# Side-chain edits in a minibinder against a bacterial GNAT acetyltransferase

The starting design is a 77-residue minibinder that lays a short strand and a helix against its target, a bacterial acetyltransferase of the GNAT family. All structures and binding effects described here are computed, and none is measured.

Target sequence: MEETLRIRRADSRDTNTIAGFNASMAQETENKALDKDATLKGAAYLFENPGYGFYLIAECNGETAGSLMVTYEWSDWRNKFYWWVQSVYIKPEFRRQGIFRAMYENLTAQAKEAGNVCGLRLYVEKENKRAQATYAELGMTPSHYLMYETDF

Starting design: SLLEEVKNLVKSIKNLIKNGGLEIVLPLKGLSPAEIAIAAAFQADIRKNNGELSEKYKKKFEELEKEEKELEEEEKQ

Structure prediction before any mutation:
């Protein structure tokens, strides 16, 4: 068995790959074609502004298998950050091999060692029962809050 | 097996030491969630300590290497 998994923080050289993953995710989940230039700039923005978050990359046998984004939320009540896990994408051929779980365990350990993180958060579509089951197996629980939003 | 899991974990930590904590390298089917968390904790320590293990984590690594050797000796018996 020659399969190895590499988990690392992304840098600006990963911009095209991450933008491609985000475009694929939008097509798969929302049947939506993203603007290529905006998507590239969106991914690059985080590398230019590391105070907002970071990307994590998973590689399997030298091939990029997936990525996720972490963004920071300050909790003034806890005097600590929440890390929001967003833009999770694993290429179809690499799914169901435990890659997301390995990335999640890596994030949990990083968060605990940082000393200023009080938790991880994500949101999931109400009807996506499979993802909800996955998160529950990782030890996550539904929040007591509803998310309300308005667009501009 | 346990010996294989400990060997893979030791190898992952050695890679972390060599690469300054920049990436974790794992066998895809080799480590349990607990061992992944242990490797990630070593990674975080190295990154926090300017690319080197802290004294606390050096001792933890030595204990893992000792466990590896003890398991190898048990397998021979």
């Amino acid at each position: 068995m020659e399969e190895t998994l590499r988990i690392r923080r992304a840098d600006s050289r990963d911009t095209n790959t991450i933008a491609g993953f985000n475009a694929s995710m939008a097509q798969e989940t929302e049947n939506k074609a993203l603007d290529k230039d905006a998507t590239l700039k969106g991914a690059a923005y985080l590398f230019e502004n590391p105070g907002y978050g970071f990307y994590l990359i998973a590689e399997c046998n030298g091939e990029t298998a997936g990525s996720l984004m972490v963004t920071y939320e300050w909790s003034d009540w806890r005097n600590k950050f929440y890390w929001w896990v967003q833009s999770v994408y694993i290429k179809p051929e690499f799914r169901r091999q435990g890659i997301f779980r390995a990335m999640y365990e890596n994030l949990t350990a990083q968060a605990k060692e940082a000393g200023n993180v009080c938790g991880l958060r994500l949101y999931v579509e109400k009807e996506n029962k499979r993802a909800q089951a996955t998160y529950a197996e990782l030890g996550m629980t539904p929040s007591h809050y509803l998310m309300y939003e308005t667009d501009f | 097996s346990l010996l294989e899991e400990v060997k893979n974990l030791v190898k992952s930590i050695k890679n972390l030491i060599k690469n300054g904590g920049l990436e974790i390298v794992l066998p895809l089917k080799g480590l349990s969630p607990a061992e992944i968390a242990i490797a990630a904790a070593f990674q975080a320590d190295i990154r926090k300590n300017n690319g080197e293990l802290s004294e606390k984590y050096k001792k933890k690594f030595e204990e893992l290497e000792k466990e590896e050797k003890e398991l190898e000796e048990e397998e021979k018996q």

Target residues are labelled as such, and all others belong to the binder. On the strand, I24 and L26 form backbone hydrogen bonds with target I7 and L5, while V25 rests against target R6. In the flanking loops, E23 forms a salt bridge with target R6, and L28 bonds to the backbone of target E3 while nestling among target E3, L5, Q97 and I99.

Along the binder's second helix, P33, I36, A40, Q43 and A44 follow a target helix from R101 to E113. From the third helix, Y57 hydrogen-bonds to target E113.

## 1. L26Y

In the presence of L26Y, predicted binding to the target appears diminished. L26 pairs with the backbone of target L5, whereas the tyrosine variant cannot be placed reliably on the target. The large ring may fit poorly beside the paired strands. The starting design is retained.

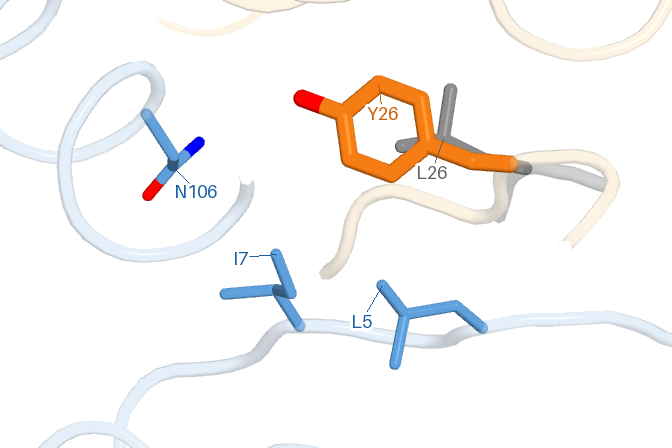
L26Y near target L5, I7 and N106, with the old side chain in gray, the new one in orange and target residues in blue. Throughout, dashed lines are the polar contacts of just the one model drawn; the description keeps to bonds found in a majority of the models.

## 2. D45N

The prediction classifies the D45N mutant as affinity-enhancing. On the second helix, D45 has no lasting target contact, but N45 hydrogen-bonds to target E113. The amide probably helps by replacing a negative charge near that glutamate with a hydrogen-bond donor of similar size. The edit is carried forward.

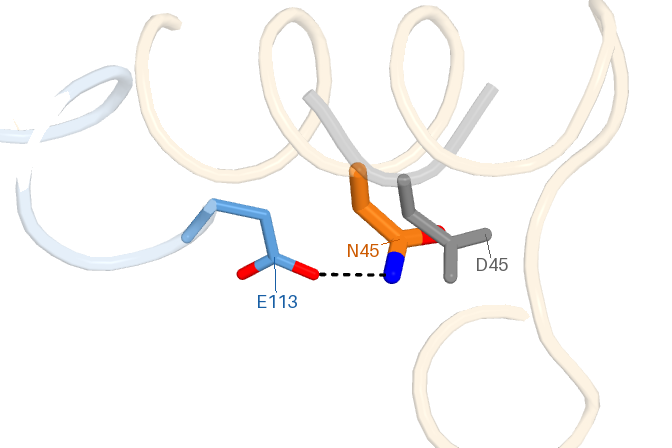
D45N beside target E113.

## 3. P33S and A37I

In predicted binding, the P33S/A37I variant is improved. On the second helix, S33 trades proline's contact with target R101 for a hydrogen bond to target E105. I37 lies against that same glutamate, which alanine only grazed, while L28 loses contact with target I99. Either the hydroxyl or the added nonpolar surface could be responsible, and both edits are kept.

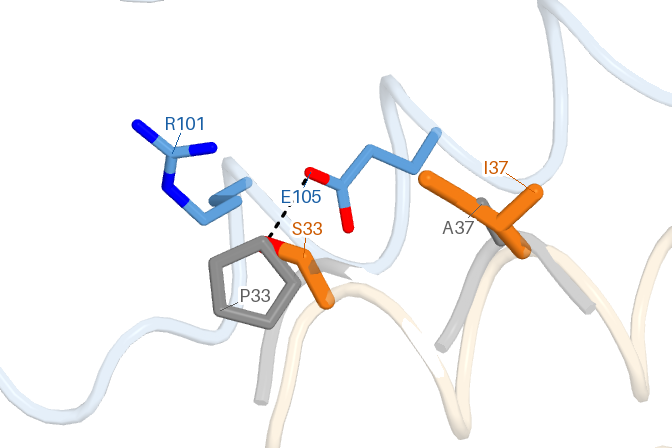
P33S and A37I with target R101 and E105.

## 4. L22F and L26F

With L22F and L26F present, modelled binding appears weaker. Loop residue 22 still only brushes the target, and F26 keeps the backbone bond to target L5. I24 gains contact with target I7, but N45 loses its bond to target E113. The result fits an aromatic ring being unsuitable at position 26, although F22 may contribute. Neither edit is kept.

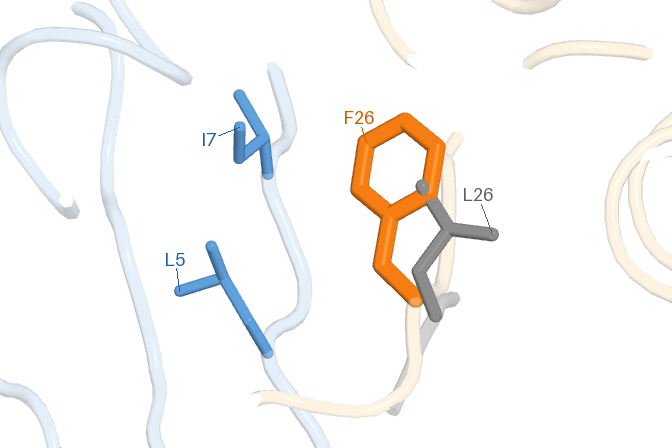
L26F with target L5 and I7.

## 5. I24V and Y57V

The I24V/Y57V mutant is classed as roughly neutral for predicted affinity. V24 preserves the backbone bond to target I7. Y57 only skims target E113 at this stage, so valine probably has little to lose there. S33 gains a hydrogen bond to target R101, while L28 parts from target Q97. The best design so far stands.

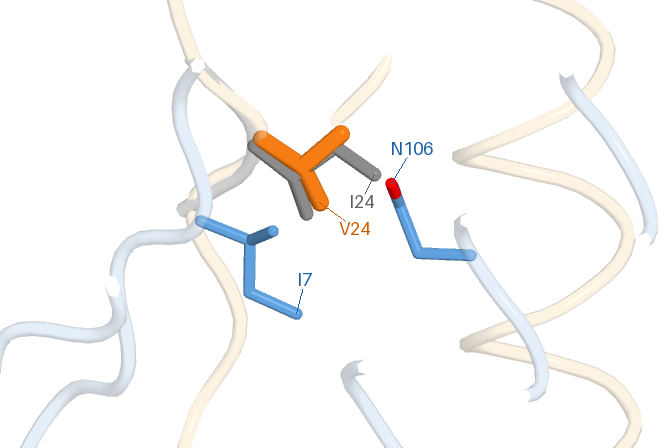
I24V with target I7 and N106.

## 6. I36Q and A40V

Binding of the I36Q/A40V variant is predicted to be impaired. Q36 keeps isoleucine's contact with target E105 but loses target A102, and residue 40 shifts from target N106 to target A109, Q110 and E113. Further along, A44 and R47 lose packing contacts, and N45 loses its bond to target E113. Together these changes suggest a displaced helix, and both edits are dropped.

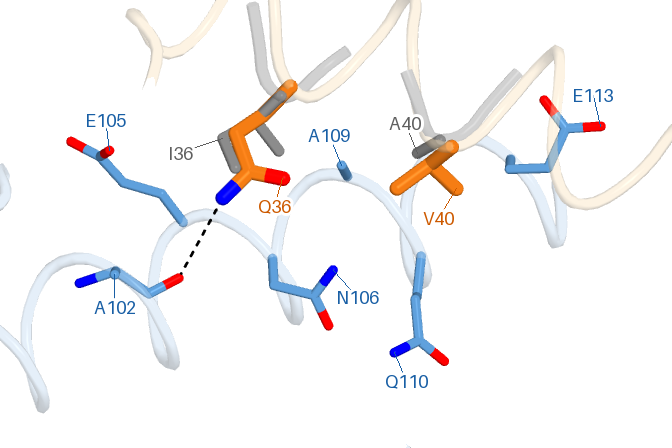
I36Q and A40V with target A102, E105, N106, A109, Q110 and E113, the old binder overlaid on the new pose.

## 7. L22D and I36V

In the presence of L22D and I36V, computed binding appears enhanced. Like leucine, D22 makes only glancing contact with target I7, R8 and R9, though its charge may complement those arginines. V36 stays against target A102 but leaves target E105, and E23 now leans on target R6. The gain could reflect charge, a better fit of the smaller side chain, or both. Both edits are carried forward.

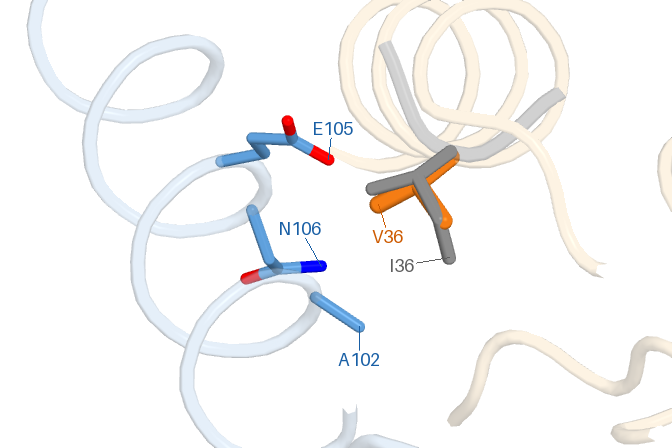
I36V with target A102, E105 and N106.

## 8. V25M and Y57N

The V25M/Y57N mutant is predicted to be about affinity-neutral. M25 rests on target R6 as valine does. The shorter N57 loses tyrosine's hydrogen bond to target E113, while K48 gains contact with that glutamate, possibly compensating. Neither edit is adopted.

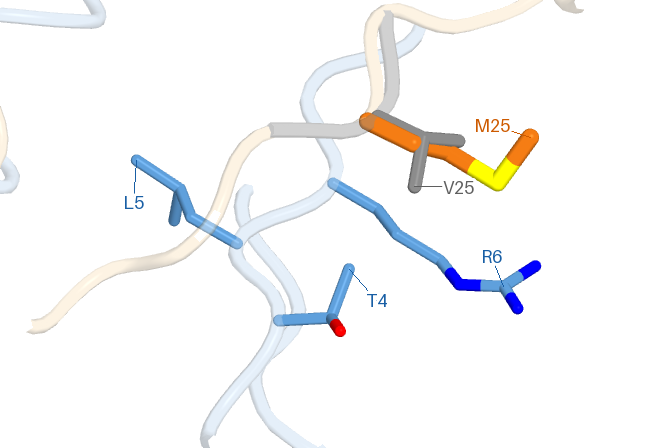
V25M with target T4, L5 and R6.

## 9. I24L and S32T

In modelled binding, the I24L/S32T variant is improved. L24 retains the backbone bond to target I7, and loop residue 32 has no persistent target contact before or after. Q43 gains a hydrogen bond to the backbone of target I7, K48 settles against target E113, and E23 loses its packing against target R6. Leucine may seat the strand and helix better, but its effect is not isolated. This becomes the best design so far.

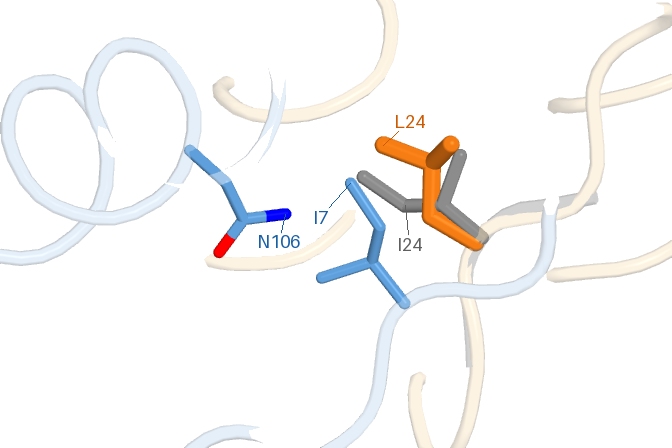
I24L with target I7 and N106.

## 10. V36F

With V36F present, predicted binding appears greatly diminished. V36 sits against target A102, whereas the phenylalanine variant has no dependable bound arrangement. The space between the binder and target helices is probably too tight for a ring. Valine stays.

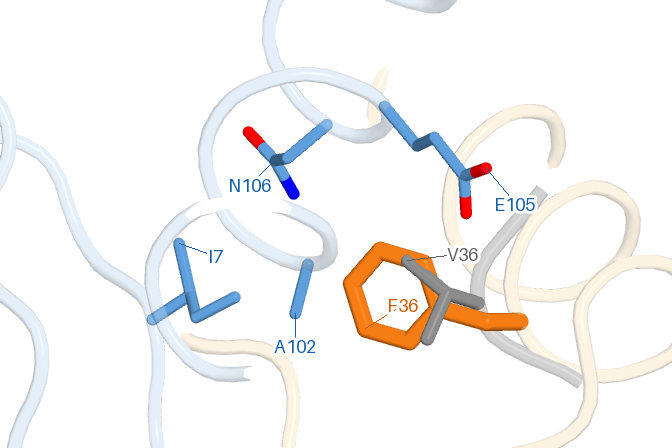
V36F with target I7, A102, E105 and N106.

## 11. V25Q

The computed classification of the V25Q mutant is essentially affinity-neutral. Q25 keeps valine's contact with target R6 and adds a hydrogen bond to it, and E23 regains its packing there. The new bond may do little more than replace bonds to water. The edit is not kept.

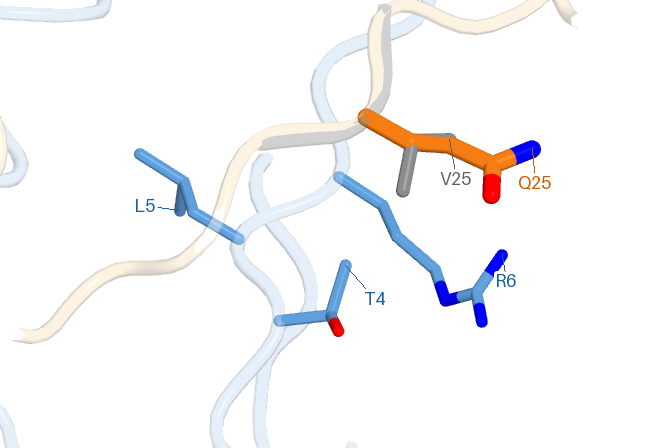
V25Q with target T4, L5 and R6.

## 12. L31F

Predicted binding of the L31F variant is about unchanged. In the loop after the strand, L31 only grazes target L5 and A102, while F31 presses against both and against target G98. K11 also gains a salt bridge to target E2. However, L28 loses target L5 and Q97, so the ring may simply exchange one set of contacts for another. Leucine is retained.

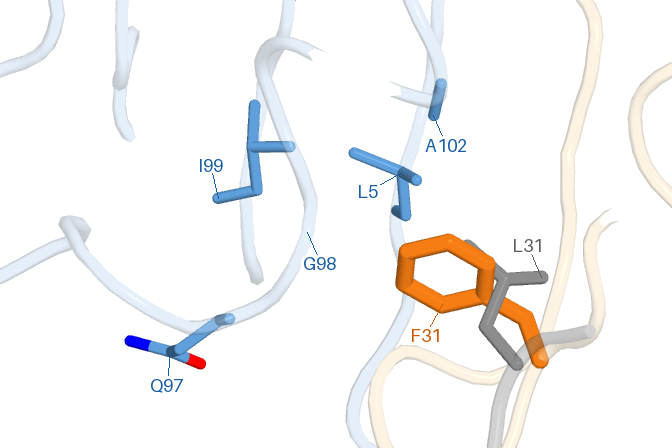
L31F with target L5, Q97, G98, I99 and A102.

## 13. L28E and K29R

In the presence of L28E and K29R, modelled binding appears sharply diminished. L28 tucks its loop against target E3, L5, Q97 and I99, while K29 scarcely reaches target E3. The variant has no reliable placement. A charge in leucine's partly nonpolar site is the likelier cause, although this pair alone cannot show it. Both edits are discarded.

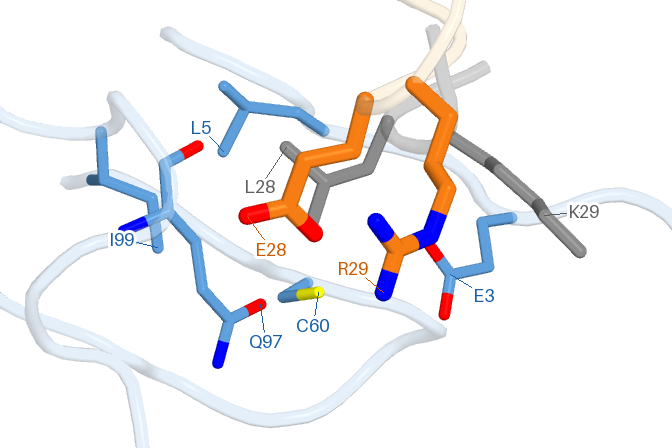
L28E and K29R with target E3, L5, C60, Q97 and I99.

## 14. L24S

The L24S mutant is predicted to be strongly affinity-reducing. L24 pairs with target I7, but with serine no well-defined complex emerges. Serine has the same backbone groups, which suggests that the pairing needs support from a nonpolar side chain such as leucine, isoleucine or valine. L24 stays.

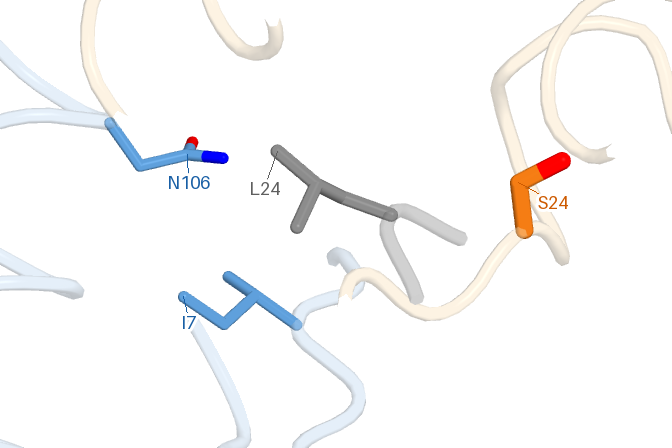
L24S overlaid on the earlier design's pose, with target I7 and N106.

## 15. L28E

In computed binding, the L28E variant is severely impaired. Its position on the target is again uncertain, so K29R is not needed for the loss. Glutamate would replace leucine's hydrophobic contact with target L5 and I99 by a charge near the acidic target E3, both plausibly costly. The edit is rejected.

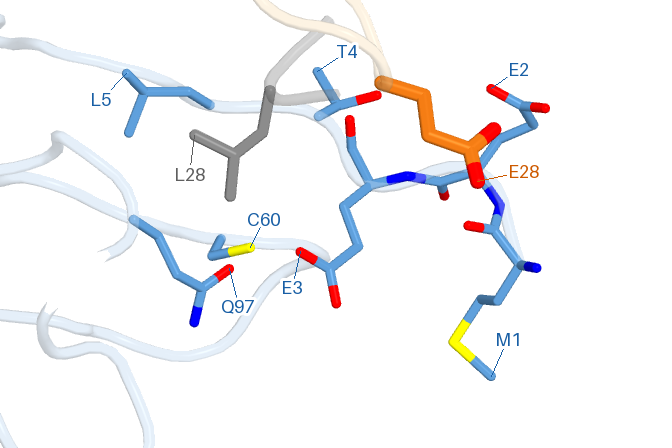
L28E overlaid on the earlier design's pose, with target residues including E3, L5, C60 and Q97.

## 16. L28P

With L28P present, predicted binding appears much weaker, and no convincing bound structure is found. Proline lacks a backbone amide hydrogen, constrains the loop and has less reach than leucine. It could therefore disrupt both the bond to target E3 and the packing around target L5. L28 is retained.

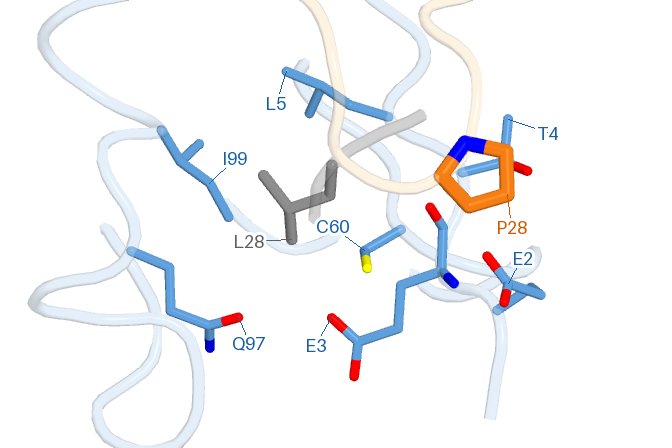
L28P overlaid on the earlier design's pose, with target residues including E3, L5, Q97 and I99.

## 17. L24I and Y57A

The prediction classes the L24I/Y57A mutant as affinity-reducing. I24 keeps the backbone bond to target I7, but A57 loses tyrosine's bond to target E113. The Q43 bond to target I7 and the K48 packing against target E113, both gained in design 9, also disappear. Since earlier designs tolerate losing Y57, position 24 is the likelier cause, though the edits are not separated. Neither is kept.

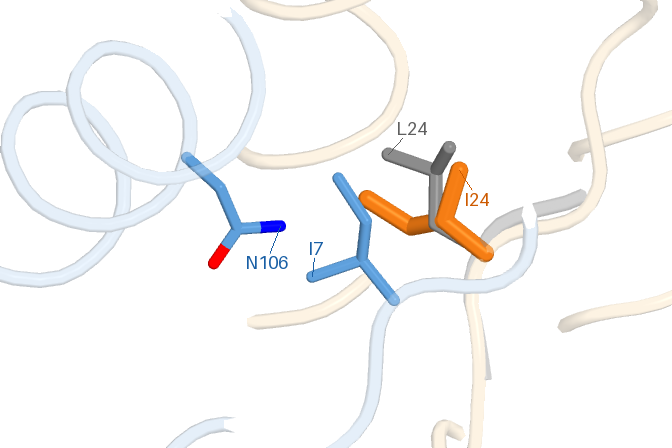
L24I with target I7 and N106.

## 18. L26I

Binding of the L26I variant is predicted to be greatly impaired. I26 keeps the backbone bond to target L5 and adds packing against it, while Y57 loses its bond to target E113. These contacts do not explain so large a drop. The best design so far is unchanged.

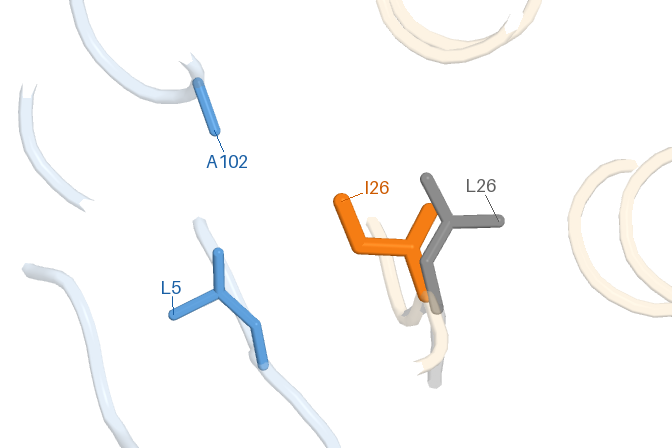
L26I with target L5 and A102.

## What the target wants from a binder

The best design overall is design 9, which carries L22D, I24L, S32T, P33S, I36V, A37I and D45N. It is predicted to bind far better than the start, with a confidently modelled interface.

Final design: SLLEEVKNLVKSIKNLIKNGGDELVLPLKGLTSAEVIIAAAFQANIRKNNGELSEKYKKKFEELEKEEKELEEEEKQ

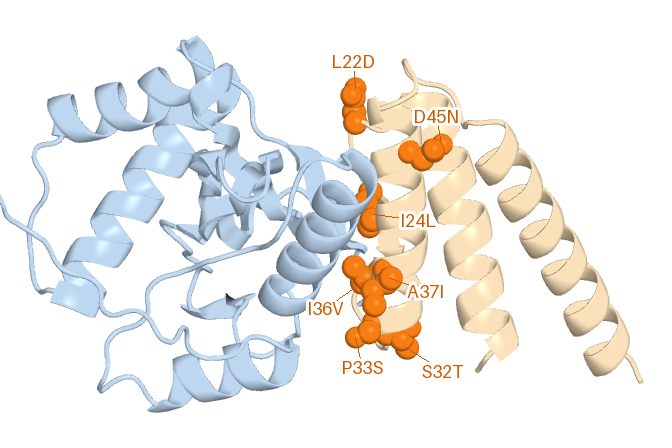
The whole final complex, with the target in pale blue, the binder in pale orange and side chains that differ from the start as orange spheres.

The predictions favor a strand and loop that pair with the backbone of target I7, L5 and E3 through leucines at positions 24, 26 and 28. Beside them, acidic residues at 22 and 23 lie near the target's arginines.

Along the helix, the favored design places compact V36 and A40 against target A102 and N106, with S33 and I37 meeting target E105. Neutral amides supply hydrogen bonds, from Q43 to target I7 and N106 and from N45 to target E113. Of the retained edits, only D45N shows its predicted benefit in isolation.

The predictions disfavor serine at 24, aromatic rings or isoleucine at 26, glutamate or proline at 28, phenylalanine at 36, and the Q36/V40 combination. Positions 25 and 31, and probably 57, are more permissive, and extra contacts at the first two bring no clear predicted gain.